The starting design was an antibody Fv, made of a heavy chain (HC) and a light chain (LC), set against a bacterial mRNA interferase. Structures and binding effects alike were computed, and none was tested by experiment.

Target: MAVVAVQRFEVWLINLDPTQGSEINKTRPCVVLSPDEMNRYLRTVTIAALTSTRRDYPSRVDCTFQGKEGQVALDHIRSVDKTRLVRRLGVLSKATAQEVCDRLQEIFQY

Starting design: VH: EVQLQQSGAELVKPGASVKLSCTASGFTFSGFTLHWVKQRPEQGLEWIGRIVIRTGKTKYDPKFQGKATITADTSSNSAYLQLSSLTSEDTAVYYCSRDDWEDYLEYWGQGTLVTVSA VL: DIQMTQSPSSLSASLGGKVTITCKASQDVGYYVAWYQHKPGKGPRLLIHYLDLLEPGIPSRFSGSGSGRDYSFSISNLEPEDIATYYCLQYNELPTFGGGTKLEIK

Predicted starting complex, target first:
Amino acid sequence: MAVVAVQRFEVWLINLDPTQGSEINKTRPCVVLSPDEMNRYLRTVTIAALTSTRRDYPSRVDCTFQGKEGQVALDHIRSVDKTRLVRRLGVLSKATAQEVCDRLQEIFQY
Amino acid sequence: EVQLQQSGAELVKPGASVKLSCTASGFTFSGFTLHWVKQRPEQGLEWIGRIVIRTGKTKYDPKFQGKATITADTSSNSAYLQLSSLTSEDTAVYYCSRDDWEDYLEYWGQGTLVTVSA
Amino acid sequence: DIQMTQSPSSLSASLGGKVTITCKASQDVGYYVAWYQHKPGKGPRLLIHYLDLLEPGIPSRFSGSGSGRDYSFSISNLEPEDIATYYCLQYNELPTFGGGTKLEIK
């Protein structure tokens, strides 16, 4: 299967199934979080789903993507094989991408 | 398994109100958005509105502002559609549906017939 | 609000044939188009979402396409079970349905 070209902060429809329990499932919009250095050489990418269900968590970043309001769910980060990527939808705005990175640093800071 | 079980058929008089229920099972109710859709006899589907269950926030098609009120109760895993000031144009089957992120309606209840008759 | 003008309102076709149903949007809705099958006494069944992605379990003889304001849905190799009313839905903004197409098979 051909290797899919993918870049950081692109939003893709990604097949998340199969899943267990409270994991976010189905084919849905997800943002690529992994840097392009990793995206070029690994068979996997690190992603977070976009969701319309709002939570007041530090791990949630408000976003509007293509007119749809929701959140980037950084509490549901996942590493997925590139074969799960179905179709590119677009790219997060610079402002949202910056906030995602700031929030990731806050979440993982020791 | 995802299920949306709707309340039974209603026969009501013009000018009255009715409250329909949709009870969910097989998923974490508070994590989703629930929609209501109207289908009049021999006519197509009309989207009424939706509620984000965790926050209680609603949106409505302008045609249903003042006609429809959507609520949810997480303790009973149920959403409700209240229709006020009923007229013959409110005679329809009403469906509840659960969306995925993008408001396309994947899972549907069986429908509730409301008949408005003098 | 975005309007979806669906045509035709009804059509008749032969078993094994192909039909095409169209929806014209009042503005560009991108990939945010779904198609539903509705049979009497049941809730609508989702066939296609995100313009052209088949739901699990839906046969590949169902297809969707389109861009800009013009969207199409096709059924090939028509079977008796395909007798139904079909609806487009845009969900780029507040969801709106097309008017429906009643399919009969002769």
């Amino acid at each position: 299967m051909a290797v899919v070209a993918v870049q950081r902060f692109e939003v893709w429809l990604i097949n998340l199934d199969p899943t267990q329990g409270s994991e976010i499932n189905k084919t849905r919009p997800c943002v690529v979080l992994s840097p392009d250095e990793m995206n070029r050489y690994l068979r996997t990418v690190t992603i977070a789903a976009l969701t319309s269900t709002r939570r007041d968590y530090p791990s949630r970043v408000d976003c509007t993507f293509q007119g749809k309001e929701g959140q980037v769910a950084l509490d549901h980060i996942r590493s997925v094989d590139k074969t799960r990527l179905v179709r590119r939808l677009g790219v997060l705005s610079k402002a949202t991408a910056q906030e995602v990175c700031d929030r990731l640093q806050e979440i993982f800071q020791y | 398994e995802v299920q949306l079980q709707q309340s039974g058929a209603e026969l009501v008089k013009p000018g009255a109100s009715v409250k329909l229920s949709c009870t969910a099972s097989g998923f974490t109710f508070s994590g989703f958005t629930l929609h209501w859709v109207k289908q009049r006899p021999e006519q197509g589907l009309e989207w009424i509105g939706r509620i984000v269950i965790r926050t209680g926030k609603t949106k409505y098609d302008p045609k249903f502002q003042g006609k429809a009120t959507i609520t949810a109760d997480t303790s009973s895993n149920s959403a409700y559609l209240q229709l006020s000031s009923l007229t013959s144009e409110d005679t329809a089957v009403y469906y509840c549906s659960r969306d995925d992120w993008e408001d396309y309606l994947e899972y549907w209840g069986q429908g509730t017939l409301v008949t408005v008759s003098a | 609000d975005i309007q979806m003008t669906q045509s035709p309102s009804s059509l008749s076709a032969s078993l094994g044939g192909k039909v095409t149903i169209t929806c014209k949007a009042s503005q560009d809705v991108g990939y945010y188009v779904a198609w539903y099958q509705h049979k009497p006494g049941k809730g609508p069944r989702l066939l296609i979402h995100y313009l052209d992605l088949l739901e699990p379990g839906i046969p590949s003889r169902f297809s969707g396409s389109g861009s800009g304001r013009d969207y199409s849905f096709s059924i090939s190799n028509l079977e008796p079970e395909d007798i139904a009313t079909y609806y487009c839905l845009q969900y780029n903004e507040l969801p709106t349905f097309g008017g429906g197409t009643k399919l009969e098979i002769k």

Numbering runs sequentially along each chain. Binder residues carry HC or LC, and all others belong to the target.

The third heavy-chain loop lay at the center of the interface, with HC Trp101 packed against Pro29, Leu50 to Ser52 and Lys68 to Gly70. Around it, HC Asp100, HC Asp103 and HC Glu106 formed salt bridges with Arg28, Lys68 and Lys26, respectively. HC Gly31 and HC Arg54 met the target loop running from Ser52 to Asp56, while the light chain reached Leu13, Gln66, Lys68, Val86 and Arg87. Each trial was compared with its parent, the best design up to that point.

## Trial 1: LC 92

LC Asn92→Arg raised computed binding. The asparagine had only grazed Gln66 and Lys68, whereas the longer arginine hydrogen-bonded to the backbone of Gln66, a plausible source of the gain. Elsewhere, HC Asp100 picked up a salt bridge with Lys26. The change was kept.

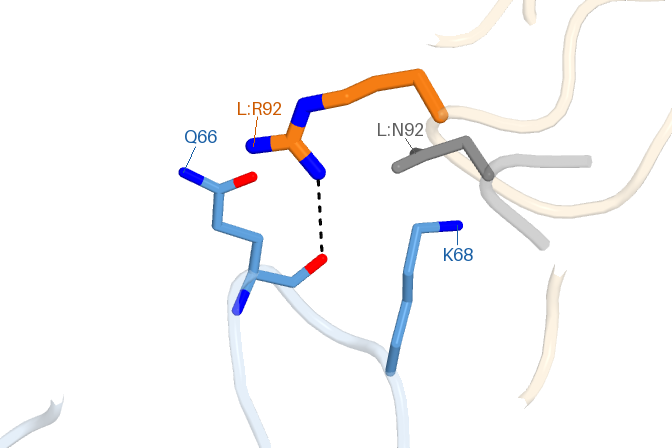
LC Asn92→Arg near Gln66 and Lys68, with the old side chain in gray, the new one in orange and target residues in blue. Dashes in these pictures mark polar contacts in a single prediction; the text counts only contacts that most of the models share.

## Trial 2: HC 52 and LC 50

With HC Val52→Leu/LC Tyr50→Trp, computed binding rose. Neither side chain at HC 52 made steady contact with the target. The tryptophan retained the tyrosine's packing on Leu13 and Pro29 and its backbone hydrogen bond to Arg87, and also reached Leu89. Fuller coverage of this hydrophobic patch may explain the gain, though the changes were not tested separately. Both were carried forward.

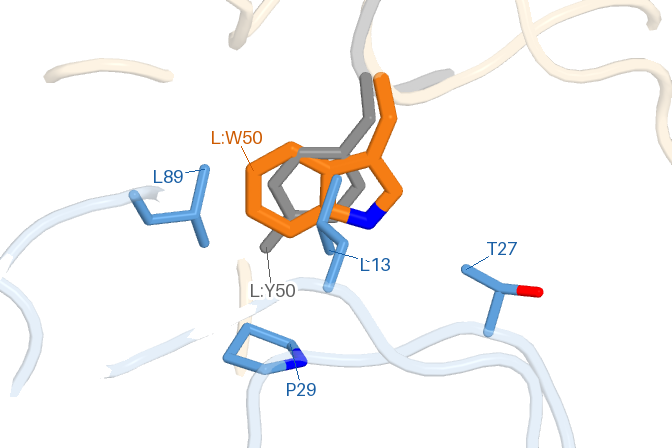
LC Tyr50→Trp beside Leu13, Thr27, Pro29 and Leu89.

## Trial 3: HC 54

HC Arg54→Tyr lowered computed binding. Old and new side chains both packed on the target's Arg54, so the contacts offered no clear explanation. The parent was retained.

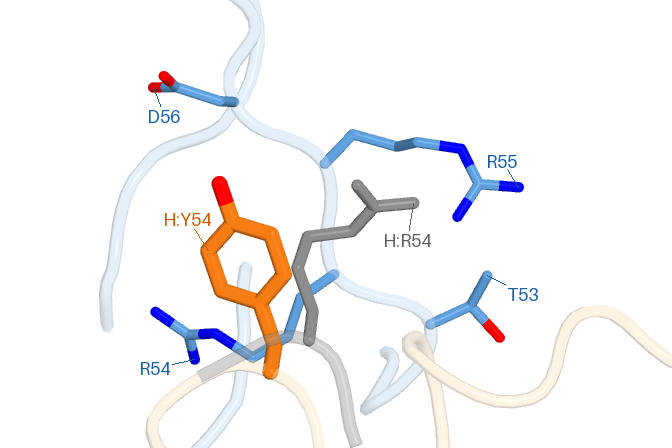
HC Arg54→Tyr beside target residues Thr53 to Asp56.

## Trial 4: HC 31, HC 54 and LC 91

Computed binding went up with HC Gly31→Asp/HC Arg54→Tyr/LC Tyr91→Ala. Like the glycine, HC Asp31 bonded through its backbone to Ser52, but it added a backbone bond and packing with Arg54 and a salt bridge with Arg55. HC Tyr54 now lay along Thr53, Arg54 and Arg55 and hydrogen-bonded to the backbone of Asp56. LC Ala91 preserved the backbone bond to Lys68.

The tyrosine had been unfavorable alone, so its setting appeared to matter. The aspartate may have helped seat the basic target loop against it, but no single change could be credited. This design became the parent.

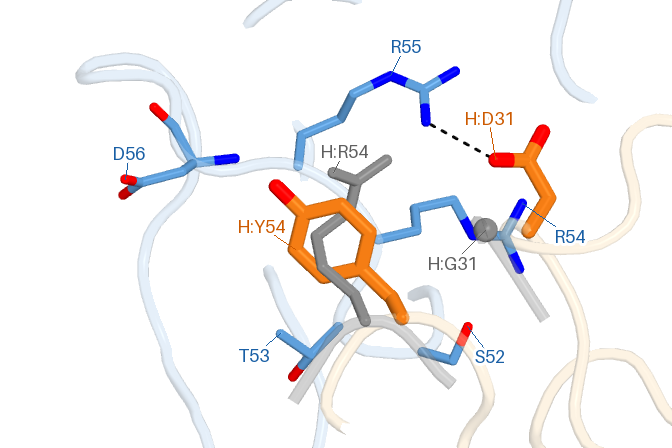
HC Gly31→Asp/HC Arg54→Tyr along target residues Ser52 to Asp56.

## Trial 5: HC 31 and HC 54

HC Asp31→Tyr/HC Tyr54→Phe sent computed binding sharply down. HC Tyr31 packed on Thr53 and Arg55 but had no charge for the salt bridge. The phenylalanine, lacking a hydroxyl, lost the bond to Asp56 and packed only on Arg54. Aromatic packing seemed a poor substitute for these polar contacts.

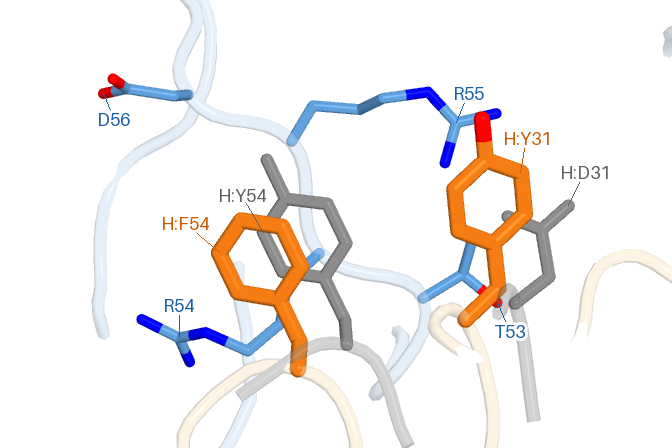
HC Asp31→Tyr/HC Tyr54→Phe beside target residues Thr53 to Asp56.

## Trial 6: LC 31

LC Tyr31→Phe left computed binding about level. Either ring packed on Arg87, which suggested that this hydroxyl contributed little. The parent kept its tyrosine.

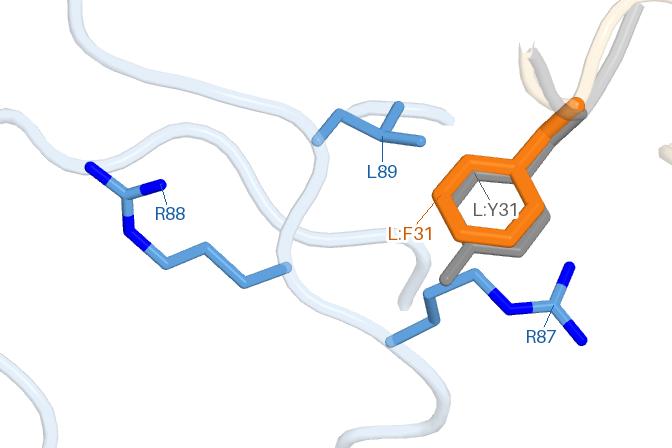
LC Tyr31→Phe near Arg87, Arg88 and Leu89.

## Trial 7: LC 50 and LC 52

A steep fall in computed binding followed LC Trp50→Thr/LC Asp52→Gln. The small threonine reached Leu13 but neither Pro29 nor Leu89, and the backbone bond to Arg87 disappeared. The glutamine replaced a salt bridge to Arg87 with a hydrogen bond and packing. Reduced hydrophobic cover and the missing charge could both have contributed.

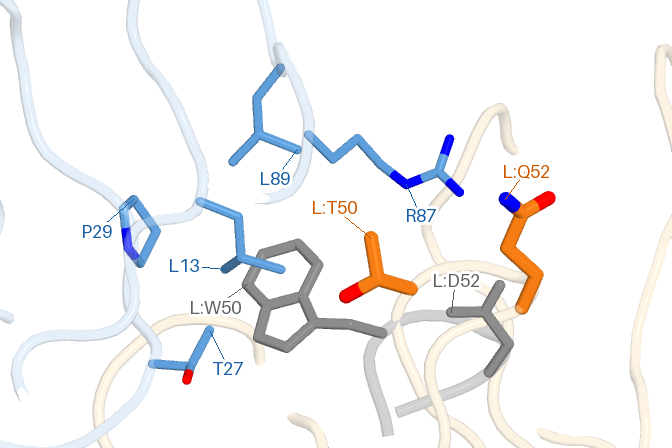
LC Trp50→Thr/LC Asp52→Gln among Leu13, Pro29, Arg87 and Leu89.

## Trial 8: HC 30, HC 54 and LC 53

HC Ser30→Gly/HC Tyr54→His/LC Leu53→Phe greatly reduced computed binding. HC 30 was marginal to the interface before and after. The histidine hydrogen-bonded to Arg55 and the backbone of Arg54 but lost the bond to Asp56, while the phenylalanine packed on Thr27 instead of Val86. HC Asp31 also slid from Ser52 and Arg54 to Thr53, suggesting an altered fit along that loop.

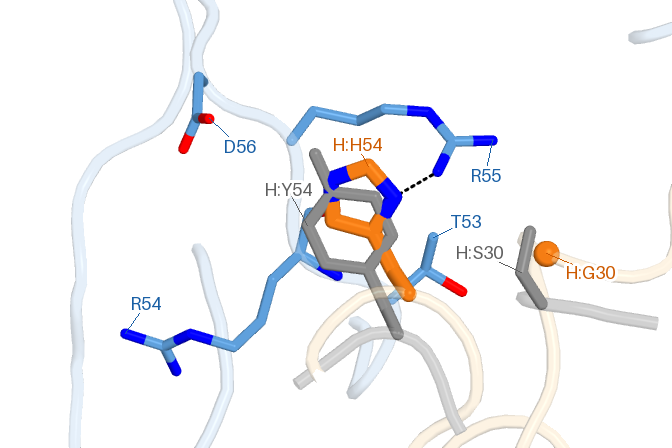
HC Ser30→Gly/HC Tyr54→His near target residues Thr53 to Asp56.

## Trial 9: LC 53

Computed binding dropped steeply with LC Leu53→Trp. The indole kept the contact with Val86 and added Thr27, yet across the interface HC Asp31 lost its hold on Ser52 and Arg54. The bulky ring may have nudged the whole binder, gaining local packing at the expense of distant contacts.

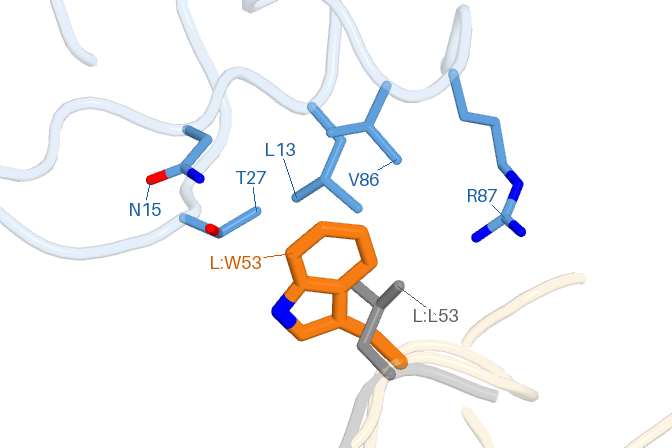
LC Leu53→Trp near Leu13, Thr27, Val86 and Arg87.

## Trial 10: HC 31, HC 54 and LC 52

HC Asp31→Glu/HC Tyr54→Leu/LC Asp52→Lys brought a large decline in computed binding. The glutamate preserved the salt bridge with Arg55 but not the bond to Ser52, and the leucine packed only on Arg54. The lysine, now matching Arg87 in charge, gave up that salt bridge and made no lasting contact. Any of these losses could have mattered.

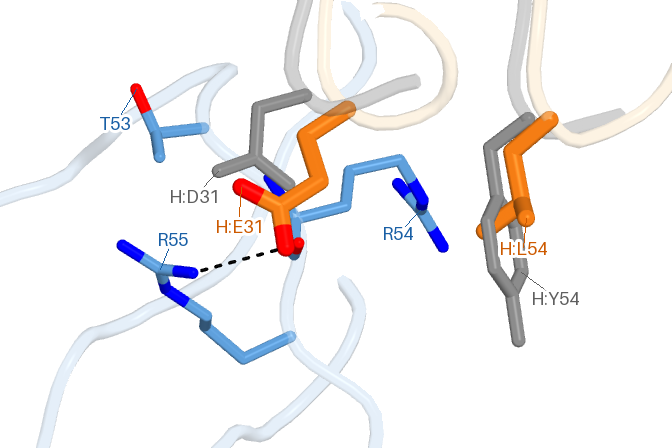
HC Asp31→Glu/HC Tyr54→Leu near target residues Thr53 to Arg55, with the old binder laid onto the new pose.

## Trial 11: HC 100 and LC 31

After HC Asp100→Gly/LC Tyr31→Pro, computed binding was far lower. In the parent, HC Asp100 paired with Lys26, Arg28 and Arg54 and bonded through its backbone to Ser52. Glycine kept none of this, and the binder shifted on the target. The proline still packed on Arg87, making the lost carboxylate the likelier cause, although proline can also distort a loop.

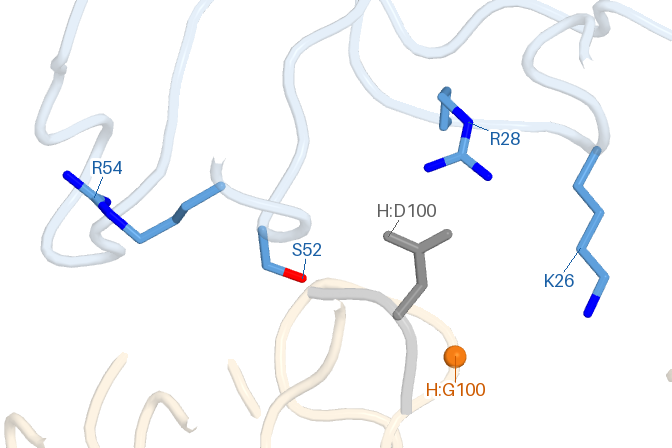
HC Asp100→Gly among the target's Lys26, Arg28, Ser52 and Arg54.

## Trial 12: HC 54 and HC 100

HC Tyr54→Arg/HC Asp100→Arg cut computed binding severely. HC Arg54 bonded to the backbone of the target's Arg54 but sat close to Arg55. HC Arg100 kept the backbone bond to Ser52, lost the salt bridges and faced Arg28. Repulsion from this basic surface probably compounded the loss of charge pairing.

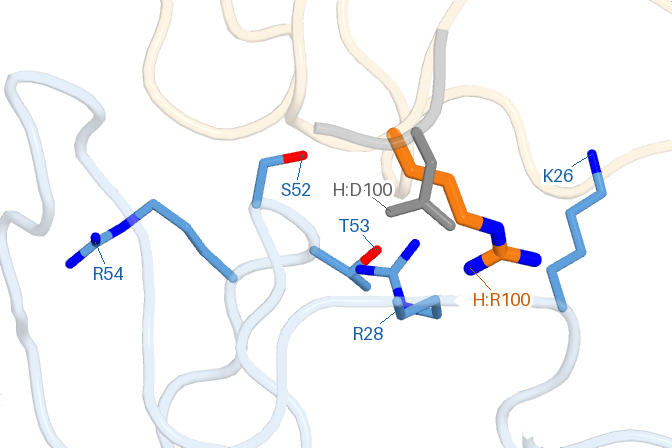
HC Asp100→Arg near the target's Lys26, Arg28, Ser52 and Arg54.

## Trial 13: HC 31 and HC 54

Computed binding fell a long way with HC Asp31→Asn/HC Tyr54→Arg. The asparagine, similar to aspartate in shape but neutral, merely packed on Thr53. The arginine again lay near Arg55, now with no salt bridge from HC 31 to offset the charge. This was consistent with the target loop preferring an acidic partner.

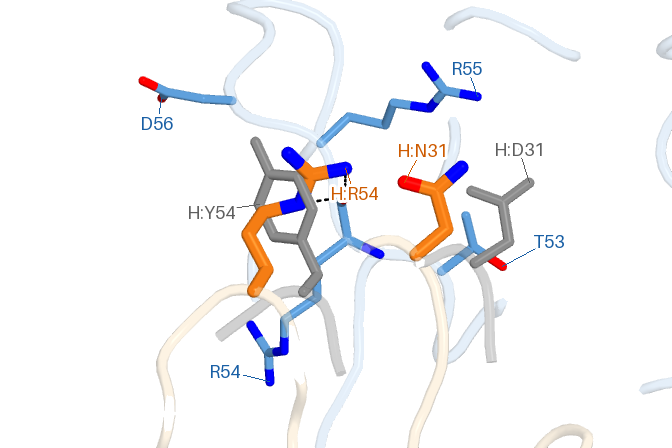
HC Asp31→Asn/HC Tyr54→Arg beside target residues Thr53 to Asp56.

## Trial 14: LC 53

LC Leu53→Met made little difference to computed binding. The methionine packed on Thr27 in place of Val86, apparently an even trade. A flexible aliphatic chain seemed to fit where the larger, rigid indole had been costly. Leucine stayed in the parent.

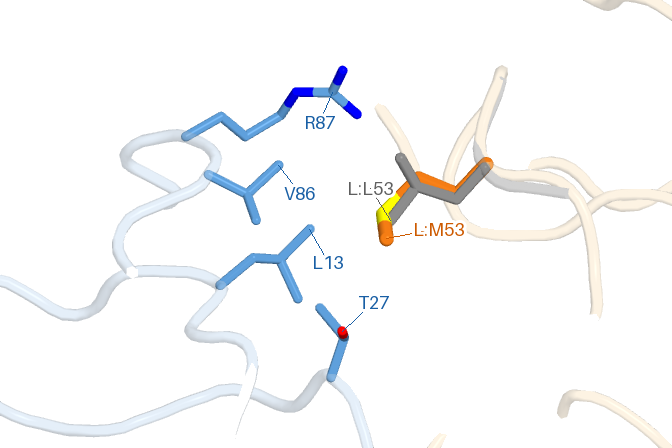
LC Leu53→Met near Leu13, Thr27, Val86 and Arg87.

## Trial 15: LC 51 and LC 92

LC Leu51→Glu/LC Arg92→Tyr drove computed binding far down. LC 51 had no steady target contact in either form. The tyrosine only brushed Gln66 and Lys68, giving up the arginine's packing and hydrogen bond at Gln66. That loss fitted the result of the first trial, though an indirect effect of the glutamate remained possible.

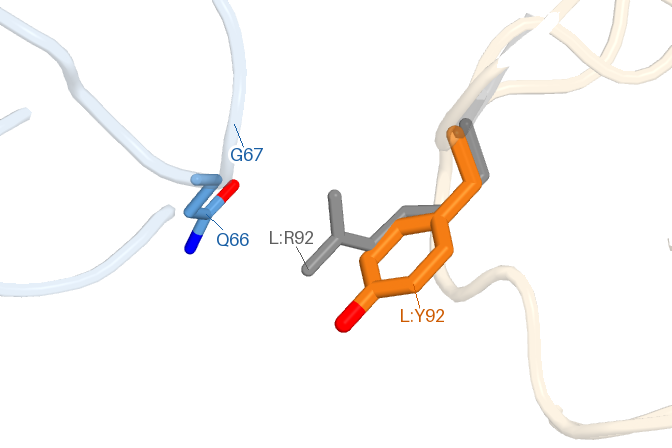
LC Arg92→Tyr beside Gln66 and Gly67.

## Trial 16: HC 54 and LC 92

With HC Tyr54→Gln/LC Arg92→Tyr, computed binding went down heavily. Like histidine earlier, the glutamine bonded to Arg55 and the backbone of Arg54 rather than to Asp56, and HC Asp31 moved to Thr53. LC Tyr92 again failed to engage Gln66. With both sites altered, the cost could not be divided between them.

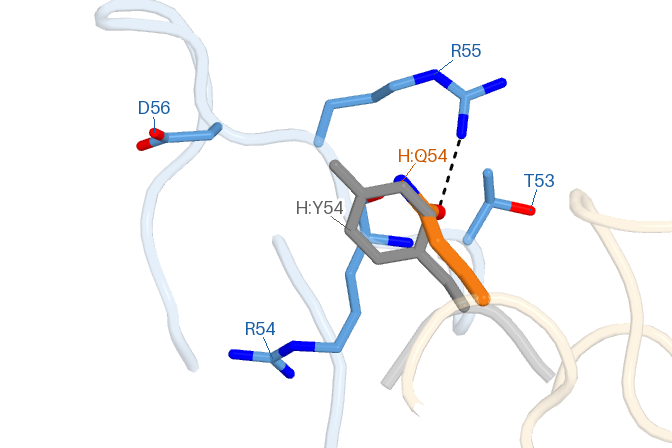
HC Tyr54→Gln along target residues Thr53 to Asp56.

## Trial 17: HC 30, HC 101 and LC 51

HC Ser30→Gln/HC Trp101→Asn/LC Leu51→Asp produced a major drop in computed binding. The glutamine made no stable contact, and the aspartate scarcely reached Arg87. The asparagine hydrogen-bonded to Ser52 and Thr53 but abandoned most of the surface the indole had covered, along with its bond to the backbone of Glu69. Emptying this central site was the most likely cause.

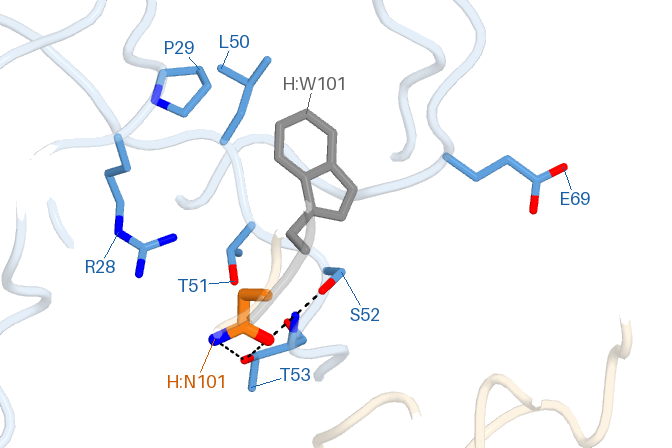
HC Trp101→Asn near Pro29, Leu50, Thr51, Ser52, Thr53 and Glu69.

## Trial 18: HC 54

HC Tyr54→Trp lowered computed binding by a wide margin. The larger ring packed on Arg55 and Tyr57, leaving Thr53 and Arg54 and losing the bond to Asp56. HC Asp31 also lost its backbone bonds to Ser52 and Arg54. As a lone change, this suggested that the site depended on tyrosine's shape and hydroxyl more than on aromatic area.

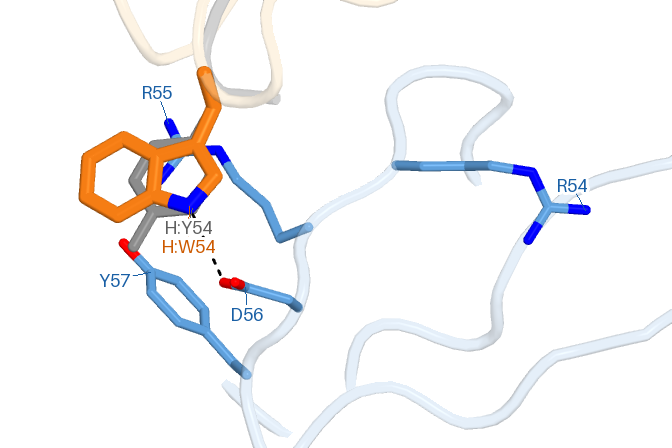
HC Tyr54→Trp near target residues Arg54 to Tyr57, with the old binder laid onto the new pose.

## The resulting design

The best design came from trial 4 and carried HC Gly31→Asp/HC Val52→Leu/HC Arg54→Tyr/LC Tyr50→Trp/LC Tyr91→Ala/LC Asn92→Arg. Its computed binding was far above that of the starting design, and its interface was predicted with confidence.

Final design: VH: EVQLQQSGAELVKPGASVKLSCTASGFTFSDFTLHWVKQRPEQGLEWIGRILIYTGKTKYDPKFQGKATITADTSSNSAYLQLSSLTSEDTAVYYCSRDDWEDYLEYWGQGTLVTVSA VL: DIQMTQSPSSLSASLGGKVTITCKASQDVGYYVAWYQHKPGKGPRLLIHWLDLLEPGIPSRFSGSGSGRDYSFSISNLEPEDIATYYCLQARELPTFGGGTKLEIK

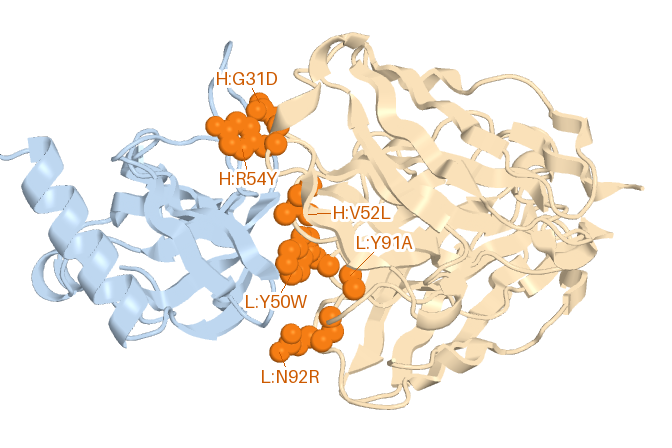
The whole final complex, with the target in pale blue, the binder in pale orange and side chains that differ from the start as orange spheres.

The predictions favored aromatic anchors surrounded by acidic side chains, although much of the evidence came from combined changes. HC Trp101 covered the site between Pro29, Leu50 and Gly70, and LC Trp50 covered Leu13, Pro29 and Leu89. Carboxylates suited the target's many positive charges: HC Asp100 at Lys26, Arg28 and Arg54, HC Asp31 at Arg55, and LC Asp52 at Arg87, supported by HC Glu102, HC Asp103 and HC Glu106.

At the edges, the predictions favored tyrosine at HC 54, in the company of HC Asp31, and arginine at LC 92, each bonding to the target's backbone. LC 31 accepted tyrosine or phenylalanine, and LC 53 leucine or methionine. They argued against shrinking the tryptophan anchors, neutralizing or reversing the acidic contacts, and placing tryptophan at HC 54 or LC 53, where extra bulk appeared to loosen the hold on the target loop from Ser52 to Asp56.